Researcher: The binder covers a mostly helical surface, with a few loop residues, on an HPt domain-containing protein from Eubacteriales.

The target sequence is: MITMEALNTFGAKTEEGLARCLGEESFYLTLVDSAITDEQIKVLIGQIKEGNLEAAFETSHALKGIYANLSLTPLYDTVYKLTEHLRAKEQMDYTPLTDTLLSNMQELMKLAGK

The starting nanobody is: EVQLVESGGGLVQAGGSLRLSCVASGITISNNIMAWYRQPPGNERDWVATIFRGDPHYADSVKGRFTVSRDNAKNTLYLQMNSLEPEDTATYYCWDLDNQIWGQGTLVTVSS

Folding the sequences together gives this model.
């Protein structure tokens, strides 16, 4: 189970996320722990590699909503940029952004003992 | 108008069951993080259960006795409460994390 201290070290805005959970730390940590996975990030990367930018937009947009709700700021900042580029269906090298997103998530997974 | 309306509360004897409903209008809840909270008399609201990405999560005090579920066709969140005990007595609230809105609550009273 991820801790509040580890989330703060990661750069999450835990006071904001906790407030969205009405001060219930166990609820907030339960949601964050469930969101600590690279499964959908790997799906996003695959969709981009296939050139399916419409599906990639939908995947990145869903991840953005989750990371915003939980105040997982380093993940949110990266996925926001991805989402805006994908909304425009830009023909570009997405690898710097997807590498950053995956690396940040894998750092968080390590902090959570995953 | 965005609304969450709870129903199904009432008086039940210890060991009994109740099913709470939370009907949403003005929003679609199918992809939202939805939760049940409860407020025991004279106490603060406590988290009870959540549904996130189709996965249910529970507070330790209710695990194995309560089940949260969602019917997307009816835009409704449910809480099935089994093996009720007097300490489950509370006003139960439905909450939408994405929209940050509460229902009005439904009172559950468990008598010994």
């Amino acid at each position: 189970m991820i801790t509040m201290e580890a989330l703060n070290t990661f750069g999450a805005k835990t006071e904001e996320g906790l407030a969205r959970c009405l001060g219930e730390e166990s609820f907030y940590l339960t949601l964050v722990d469930s969101a600590i996975t690279d499964e959908q990030i790997k799906v996003l990367i695959g969709q981009i590699k296939e050139g399916n930018l419409e599906a990639a937009f939908e995947t990145s947009h869903a991840l953005k909503g989750i990371y915003a709700n939980l105040s997982l700021t380093p993940l949110y900042d990266t996925v926001y940029k991805l989402t805006e580029h994908l909304r425009a269906k830009e023909q570009m090298d997405y690898t710097p952004l997807t590498d950053t997103l995956l690396s940040n998530m894998q750092e968080l997974m390590k902090l959570a003992g995953k | 108008e965005v609304q969450l309306v709870e129903s199904g509360g009432g008086l039940v004897q210890a060991g009994g069951s109740l099913r709470l409903s939370c009907v949403a209008s003005g929003i679609t809840i199918s992809n939202n993080i939805m939760a049940w909270y409860r407020q025991p008399p004279g106490n603060e609201r406590d988290w009870v259960a959540t549904i996130f990405r189709g996965d249910p999560h529970y507070a330790d005090s209710v695990k194995g006795r309560f089940t949260v579920s969602r019917d997307n066709a009816k835009n409704t969140l449910y809480l099935q409460m089994n093996s009720l005990e007097p300490e489950d007595t509370a006003t139960y609230y439905c909450w939408d994390l994405d929209n940050q809105i509460w229902g009005q609550g439904t009172l559950v009273t468990v008598s010994s």

Numbering runs sequentially along each chain, with no antibody scheme. How do the two fit together?

Modeller: The structures and outcomes here all come from computation, so they are plausible but unconfirmed by experiment. The target's Phe27 lies against the binder's Ala35, Tyr37, Trp47, Thr50 and Leu97, and the target's Leu22 meets the binder's Tyr37, Trp95 and Trp102. CDR2 reaches the target helix carrying Thr30, Leu31 and Ser34, while CDR3 hydrogen-bonds to the target's Asn69 and Arg20 backbone.

Researcher: Each round modifies the best design so far, the parent sequence. The first puts lysine in place of Phe52 in CDR2 and phenylalanine in place of Trp95 in CDR3. Phe52 rests on the target's Leu31, Ser34, Ala35 and Ile66, and Trp95 on its Leu22. What happens?

Modeller: The modelled interface deteriorates sharply, and no reliable binding arrangement emerges. A charge on that largely nonpolar patch is probably costly, though the smaller ring at 95 may also contribute.

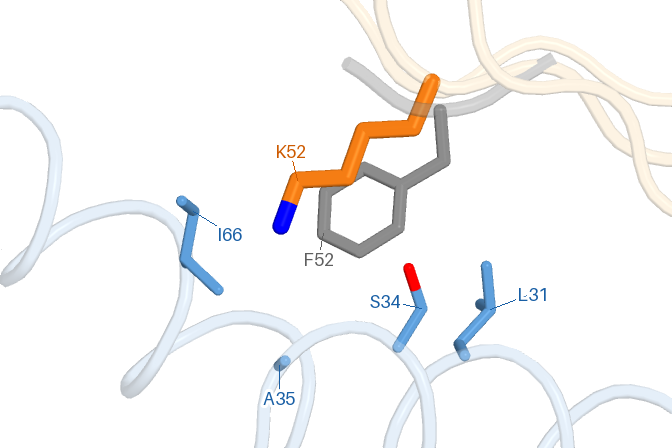
Lysine (orange) in place of Phe52 (gray), overlaid on the earlier pose, with target Leu31, Ser34, Ala35 and Ile66 (blue). The close-ups each come from a single predicted structure, whose polar contacts are dashed; some don't hold up in repeat predictions, and the text doesn't count them.

Researcher: What about proline in place of Phe52, with phenylalanine in place of Asp98, the CDR3 residue hydrogen-bonded to the target's Asn69?

Modeller: There is a large deterioration, and the binder cannot be placed with confidence. Proline may distort CDR2, and phenylalanine's side chain cannot hydrogen-bond as aspartate's does.

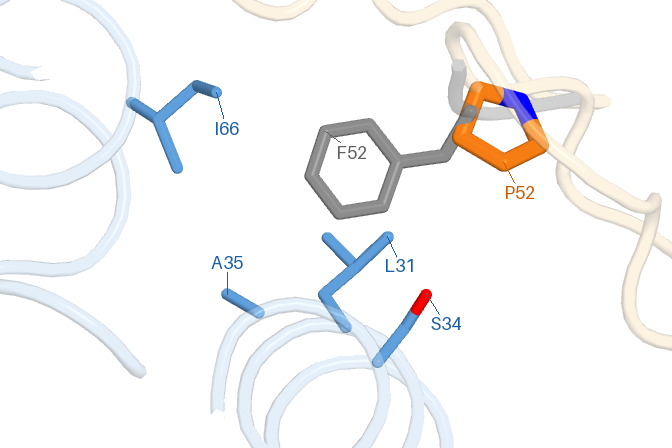
Proline in place of Phe52, overlaid on the earlier pose, with target Leu31, Ser34, Ala35 and Ile66.

Researcher: In CDR1, take leucine in place of Ile33 and isoleucine in place of Met34. Ile33 touches the target's Leu31, while Met34 has no stable partner.

Modeller: The modelled interface improves, and both changes enter the parent sequence. Leu33 meets the target's Asn69, and Ile34 stays out of contact. The binder's Phe52 trades target Ser34 for Leu70, and its Arg53 gains target Ala35 and a hydrogen bond to the Ser34 backbone. The pair may help seat CDR2, although binder Leu97 loses target Asn69.

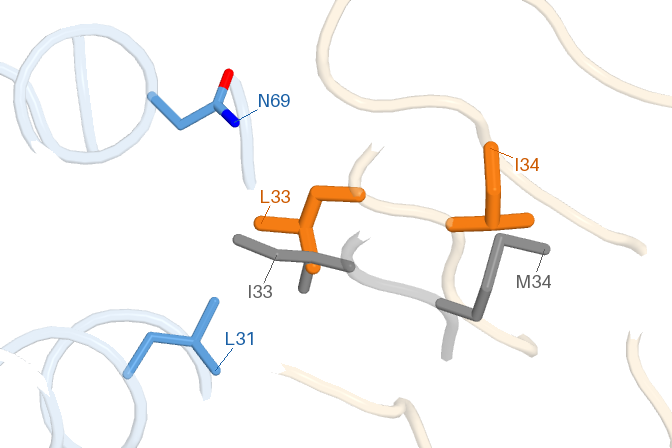
Leucine in place of Ile33 and isoleucine in place of Met34, with target Leu31 and Asn69.

Researcher: Next come arginine in place of Leu97 and proline in place of Asp98. Leu97 lies against the target's Arg20, Cys21 and Phe27, and Asp98 bonds to its Asn69.

Modeller: The modelled interface deteriorates badly. Arg97 bonds to the target's Arg20 backbone but leaves its Phe27, and Pro98 has no lasting contact. Bringing positive charge close to that target arginine while giving up nonpolar packing probably hurts.

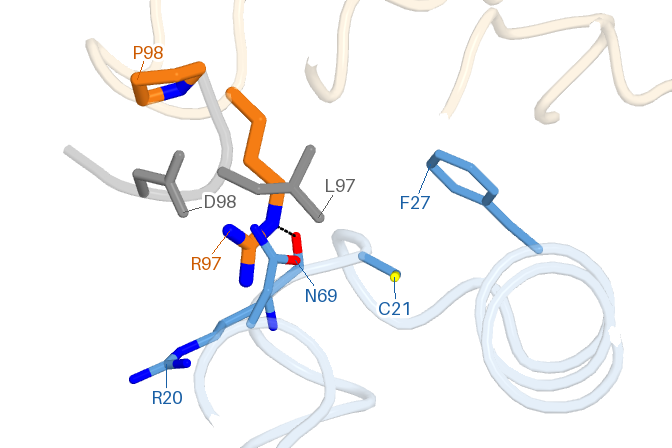
Arginine in place of Leu97 and proline in place of Asp98, with target Arg20, Cys21, Phe27 and Asn69.

Researcher: And asparagine in place of Leu33, with glutamine in place of Arg53? Leu33 touches target Asn69, while Arg53 in CDR2 bonds to the target's Ser34 backbone and lies against its Ala35 and Ile66.

Modeller: That pair makes the modelled interface deteriorate. Asn33 only grazes target Asn69, and Gln53 keeps the hydrogen bond but loses target Ala35. Binder Leu97 also leaves target Arg20 and Cys21, so thinner packing is the likely cause.

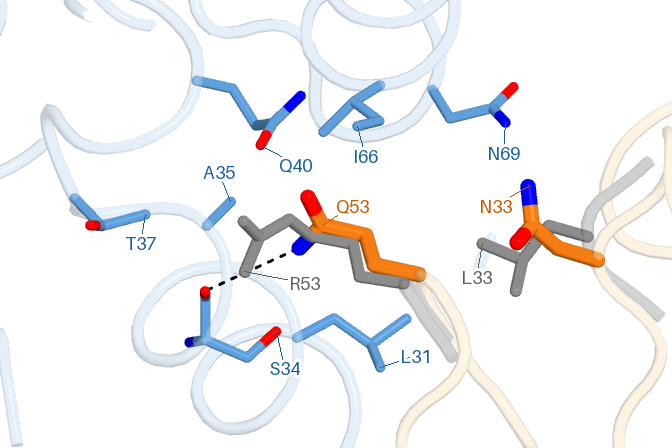
Glutamine in place of Arg53 and asparagine in place of Leu33, with target Ser34, Ala35, Ile66 and Asn69.

Researcher: Suppose we have asparagine in place of Arg53 and phenylalanine in place of Leu97, at the target's Ser34, Ala35 and Ile66 and its Arg20, Cys21 and Phe27, respectively.

Modeller: The result is a deterioration. Asn53 retains the backbone bond without the packing. Phe97 swaps target Phe27 for Asn69, and binder Trp95 loses a bond to the target's Arg20 backbone. The ring may fit less neatly than leucine.

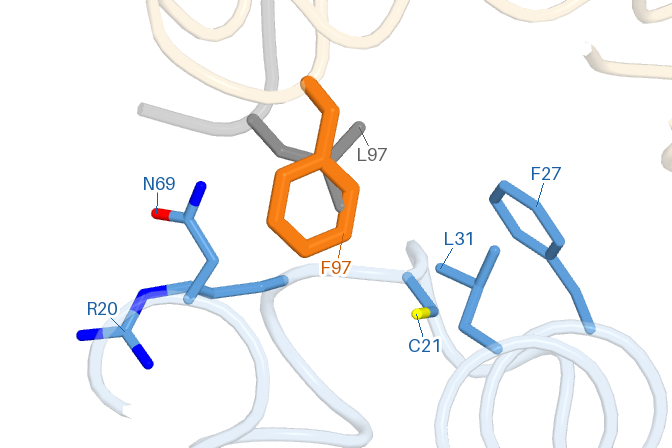
Phenylalanine in place of Leu97, with target Arg20, Cys21, Phe27 and Asn69.

Researcher: How about isoleucine in place of Phe52 and tyrosine in place of Asp98? Phe52 now covers target Leu31, Ala35, Ile66 and Leu70, and Asp98 still bonds to target Asn69.

Modeller: The modelled interface deteriorates greatly. Ile52 keeps only target Leu31 and Ile66. Tyr98 lies against target Arg20, Ala68 and Asn69, bonding to the last through backbone. These additions apparently fail to offset the lost ring and carboxylate.

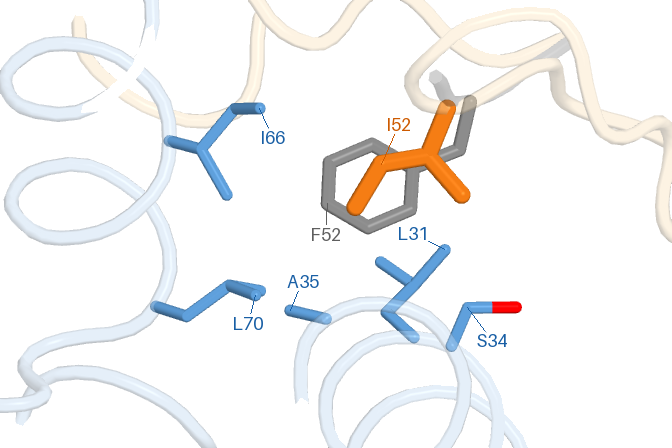
Isoleucine in place of Phe52, with target Leu31, Ala35, Ile66 and Leu70.

Researcher: Now consider leucine in place of Phe52 and glycine in place of Arg53, neighbours that share the target's Ala35 and Ile66.

Modeller: Here the modelled interface deteriorates. Leu52 holds target Leu31 and Ile66, but Gly53 makes no consistent contact. Binder His57 gains a bond to target Ser34, which seems too little to replace what the arginine supplies.

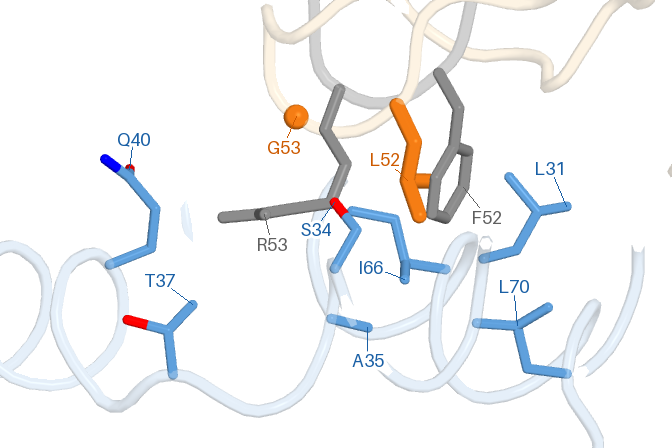
Leucine in place of Phe52 and glycine in place of Arg53, with target Leu31, Ser34, Ala35 and Ile66.

Researcher: What follows from glutamine in place of Arg53, beside target Ser34, Ala35 and Ile66, and proline in place of Leu97, beside target Arg20, Cys21 and Phe27?

Modeller: A steep deterioration follows. Gln53 again loses target Ala35, and Pro97 keeps only target Arg20. Binder Asp98 gives up its bond to target Asn69 for a salt bridge with Arg20. Proline probably reshapes CDR3 as well as removing packing against target Phe27.

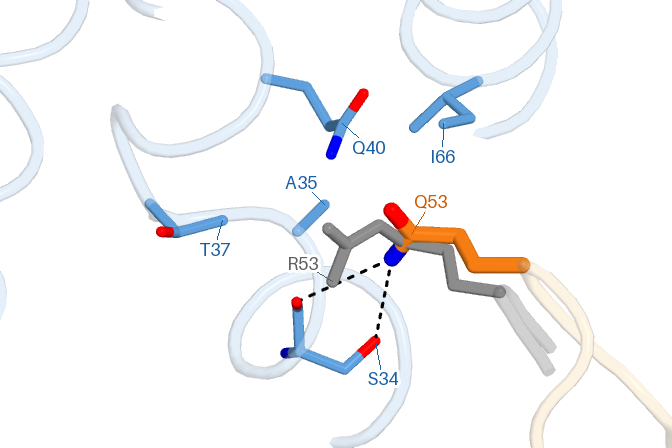
Glutamine in place of Arg53, with target Ser34, Ala35 and Ile66.

Researcher: Take tyrosine in place of both Leu33, which touches target Asn69, and Arg53, which touches target Ser34, Ala35 and Ile66.

Modeller: The modelled interface deteriorates severely. Tyr33 merely brushes target Ile66 and Asn69. Tyr53 meets target Ile66 but lacks the backbone bond, while binder Phe52 loses Ile66. The rings may crowd this corner.

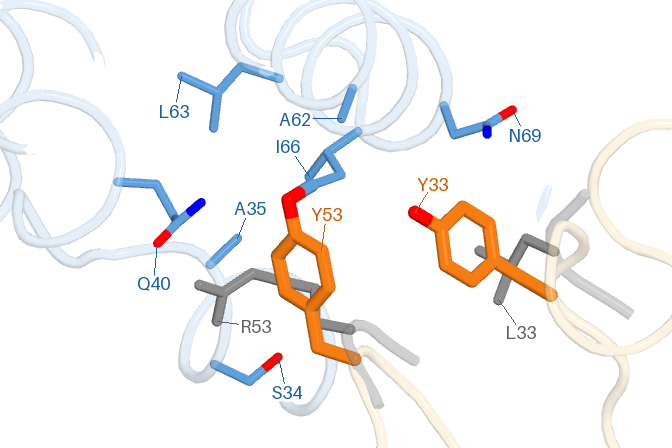
Tyrosine in place of both Arg53 and Leu33, with target Ser34, Ala35, Ile66 and Asn69.

Researcher: What of isoleucine in place of Leu33, next to target Asn69, with leucine in place of Phe52, over target Leu31, Ala35, Ile66 and Leu70?

Modeller: This combination brings a deterioration. Ile33 returns to target Leu31, and Leu52 shifts to target Thr30, Leu31 and Ser34. Both binder Leu52 and Arg53 are now off target Ala35 and Ile66, and uncovering those nonpolar residues probably costs.

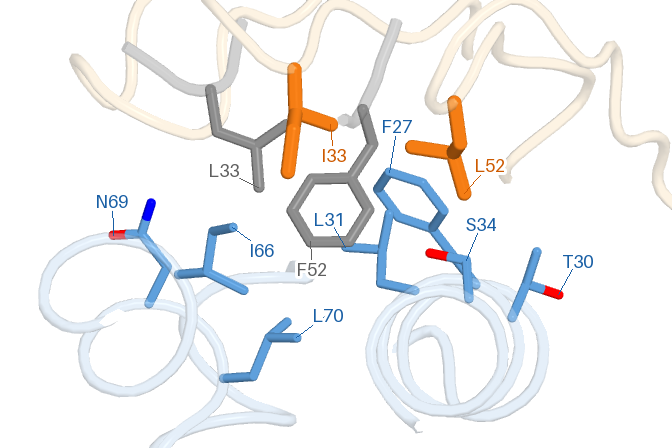
Leucine in place of Phe52 and isoleucine in place of Leu33, with target Thr30, Leu31, Ser34 and Asn69.

Researcher: Another round has leucine in place of Phe52, on that same patch, and leucine in place of His57, a CDR2 residue touching target Thr30.

Modeller: The modelled interface improves, and the parent sequence takes both changes. Leu52 covers target Leu31, Ser34, Ala35 and Ile66, while Leu57 spreads over target Thr30, Leu31 and Ser34. Binder Leu33 also reaches target Leu31. The leucines seem to form a continuous nonpolar face against the helix. Since Leu52 also appears in poorer variants, its value probably depends on its neighbours.

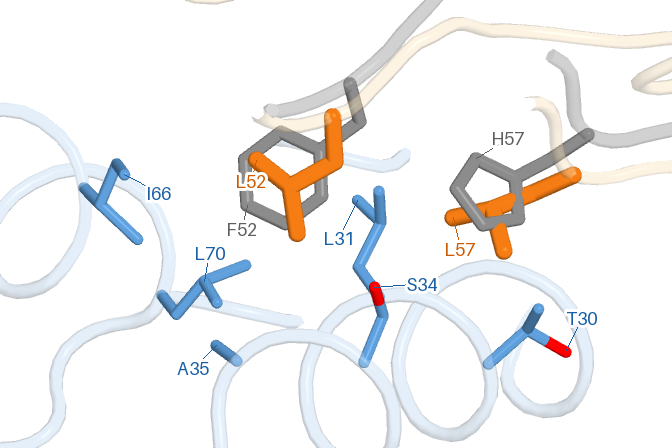
Leucine in place of both Phe52 and His57, with target Thr30, Leu31, Ser34, Ala35 and Ile66.

Researcher: From there, take asparagine in place of Leu57 and glutamine in place of Leu97. The first leucine covers target Thr30, Leu31 and Ser34, the second target Arg20 and Phe27.

Modeller: The deterioration is large, leaving no dependable pose. Polar amides probably make poor partners for the target's Leu31 and Phe27, though their effects cannot be separated.

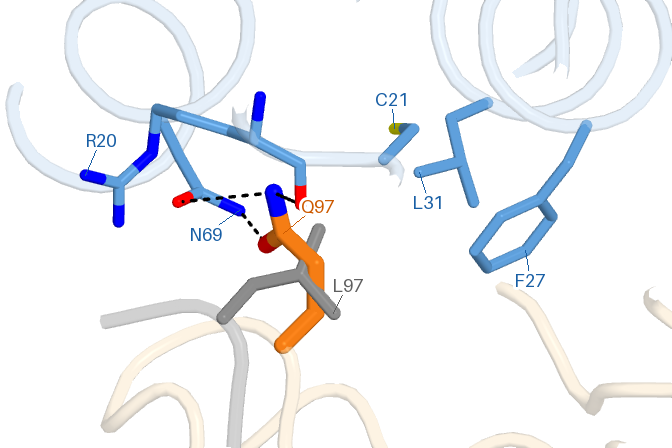
Glutamine in place of Leu97, with target Arg20, Phe27 and Leu31.

Researcher: And isoleucine in place of Leu52 with arginine in place of Leu57? Together those leucines span target Thr30, Leu31, Ser34, Ala35 and Ile66.

Modeller: The modelled interface deteriorates heavily. Ile52 slides off target Ala35 and Ile66 toward Thr30, and Arg57 touches only target Thr30. Binder Trp95 and Leu97 also lose contacts with target Arg20. Earlier branching at 52 and charge at 57 may both disrupt the nonpolar face.

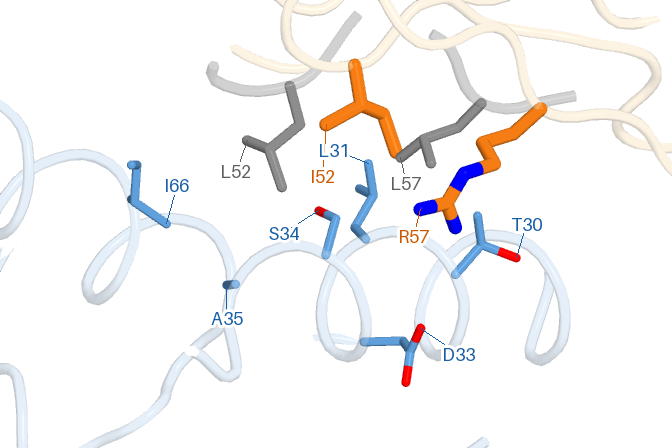
Isoleucine in place of Leu52 and arginine in place of Leu57, with target Thr30, Leu31, Ala35 and Ile66.

Researcher: Next is leucine in place of Thr50, a CDR2 residue against target Phe27, with glycine in place of Leu52, against target Leu31, Ser34, Ala35 and Ile66.

Modeller: The modelled interface deteriorates drastically, and the binder's placement becomes uncertain. Glycine presumably leaves a gap over the nonpolar patch, and the role of Leu50 is unclear.

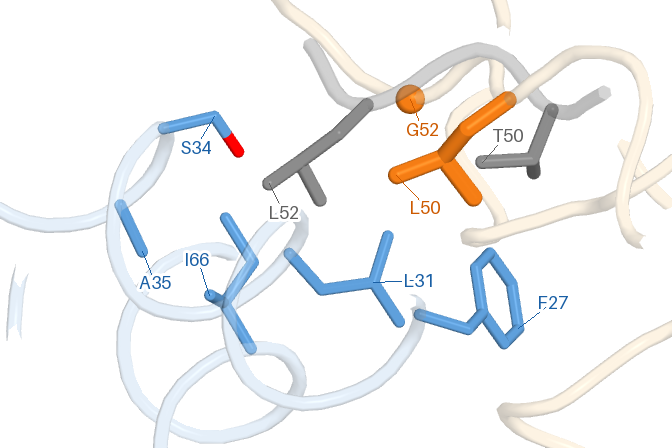
Glycine in place of Leu52 and leucine in place of Thr50, with target Phe27, Leu31 and Ile66.

Researcher: What about asparagine in place of Gly54 in CDR2 and aspartate in place of Asn99 in CDR3? Neither old residue is in regular contact with the target.

Modeller: The modelled interface improves, so both join the parent sequence. Neither new residue makes lasting contact, but binder Asp55 gains a hydrogen bond to target Ser34. A shift in loop shape is possible, though the contacts explain little.

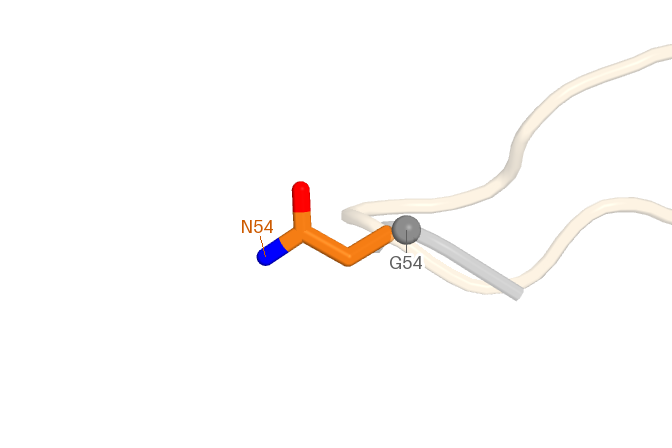
Asparagine in place of Gly54, with no target residue near enough to draw.

Researcher: Consider tyrosine in place of both Ala35 and Leu52. The binder's Ala35, in CDR1, meets target Phe27, and Leu52 meets target Leu31, Ser34, Ala35 and Ile66.

Modeller: A major deterioration results, with no trustworthy pose. Tyrosine at 35 may take the room target Phe27 needs. Phenylalanine fits at 52 in earlier designs, so any trouble there may come from the hydroxyl or the changed neighbours.

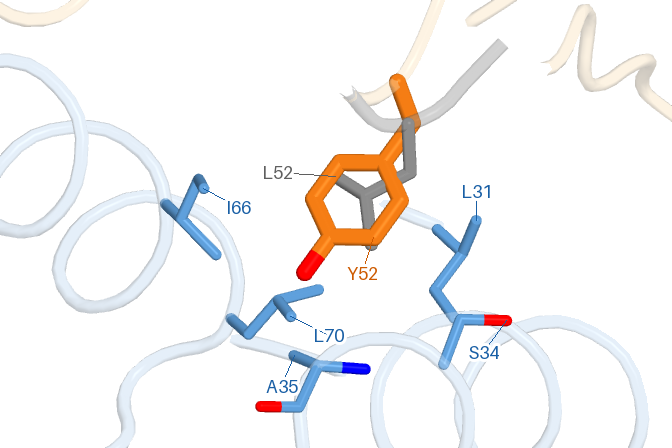
Tyrosine in place of Leu52, with target Leu31, Ser34, Ala35 and Ile66.

Researcher: How does isoleucine in place of Thr50, against target Phe27, fare with asparagine in place of Asp55, bonded to target Ser34?

Modeller: The modelled interface is essentially unchanged, and the parent sequence stays. Ile50 adds target Leu31 as binder Leu33 loses it, and Asn55 preserves the hydrogen bond. The exchange looks even, and that bond seems not to need a charge.

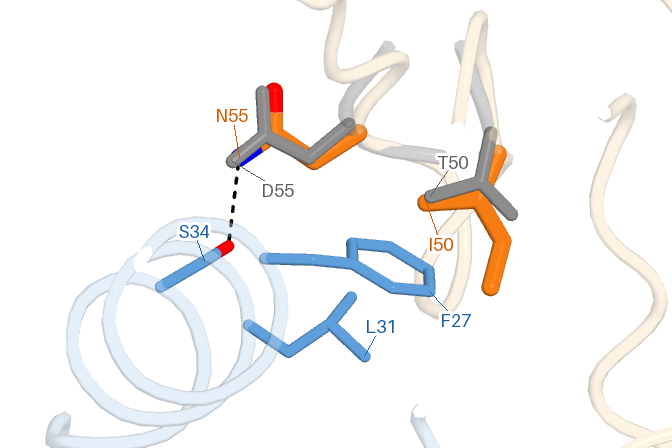
Isoleucine in place of Thr50 and asparagine in place of Asp55, with target Phe27, Leu31 and Ser34.

Researcher: And isoleucine in place of Leu33, now against target Leu31, with glycine in place of Arg53, now against target Gln40?

Modeller: With these, the modelled interface deteriorates. Ile33 moves to target Asn69, and Gly53 scarcely reaches target Ile66. Losing the long side chain probably matters, though the reversal at 33 may too.

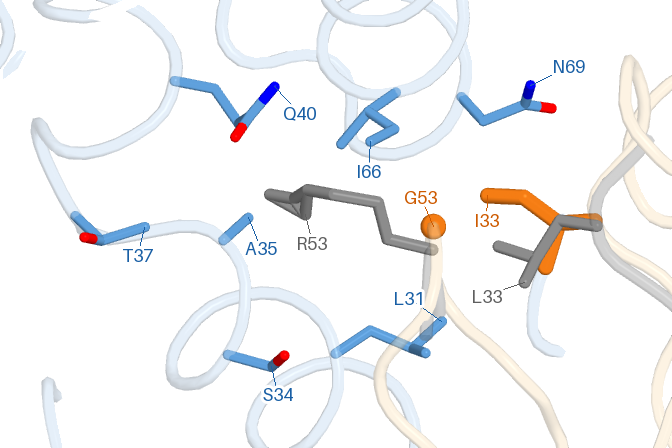
Glycine in place of Arg53 and isoleucine in place of Leu33, with target Leu31, Gln40, Ile66 and Asn69.

Researcher: Which design comes out best overall?

Modeller: The one carrying Leu33, Ile34, Leu52, Asn54, Leu57 and Asp99. Its modelled interface is confidently predicted and greatly improved over the start.

Its sequence is: EVQLVESGGGLVQAGGSLRLSCVASGITISNNLIAWYRQPPGNERDWVATILRNDPLYADSVKGRFTVSRDNAKNTLYLQMNSLEPEDTATYYCWDLDDQIWGQGTLVTVSS

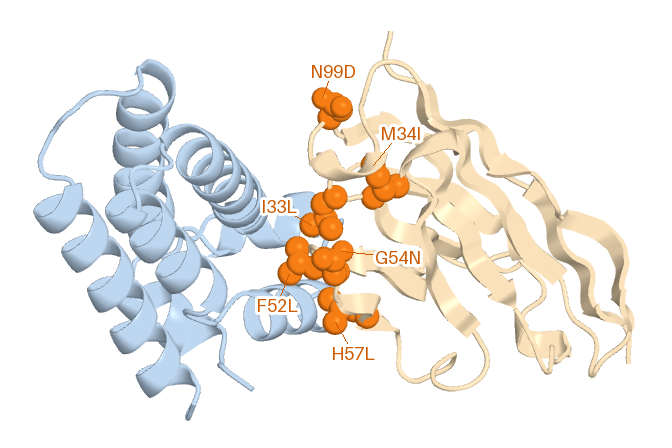
The final complex, with the target pale blue, the binder pale orange and the changed side chains as orange spheres.

Researcher: What does this target want from a binder?

Modeller: The predictions favor nonpolar cover for the target's Leu31, Ala35 and Ile66, supplied by leucines at binder positions 33, 52 and 57. Target Phe27 is enclosed by binder Ala35, Tyr37, Trp47, Thr50 and Leu97, and target Leu22 by binder Tyr37, Trp95 and Trp102. Around that core, they favor a long arginine at binder position 53, a hydrogen-bonding side chain at 55 for target Ser34, and aspartate at 98 for target Asn69.

Changes always come in pairs here, so individual credit is uncertain. Still, the predictions argue against charge or short polar groups at the leucine positions, proline at 52, 97 or 98, glycine at 52 or 53, and tyrosine at 33, 35, 52, 53 or 98.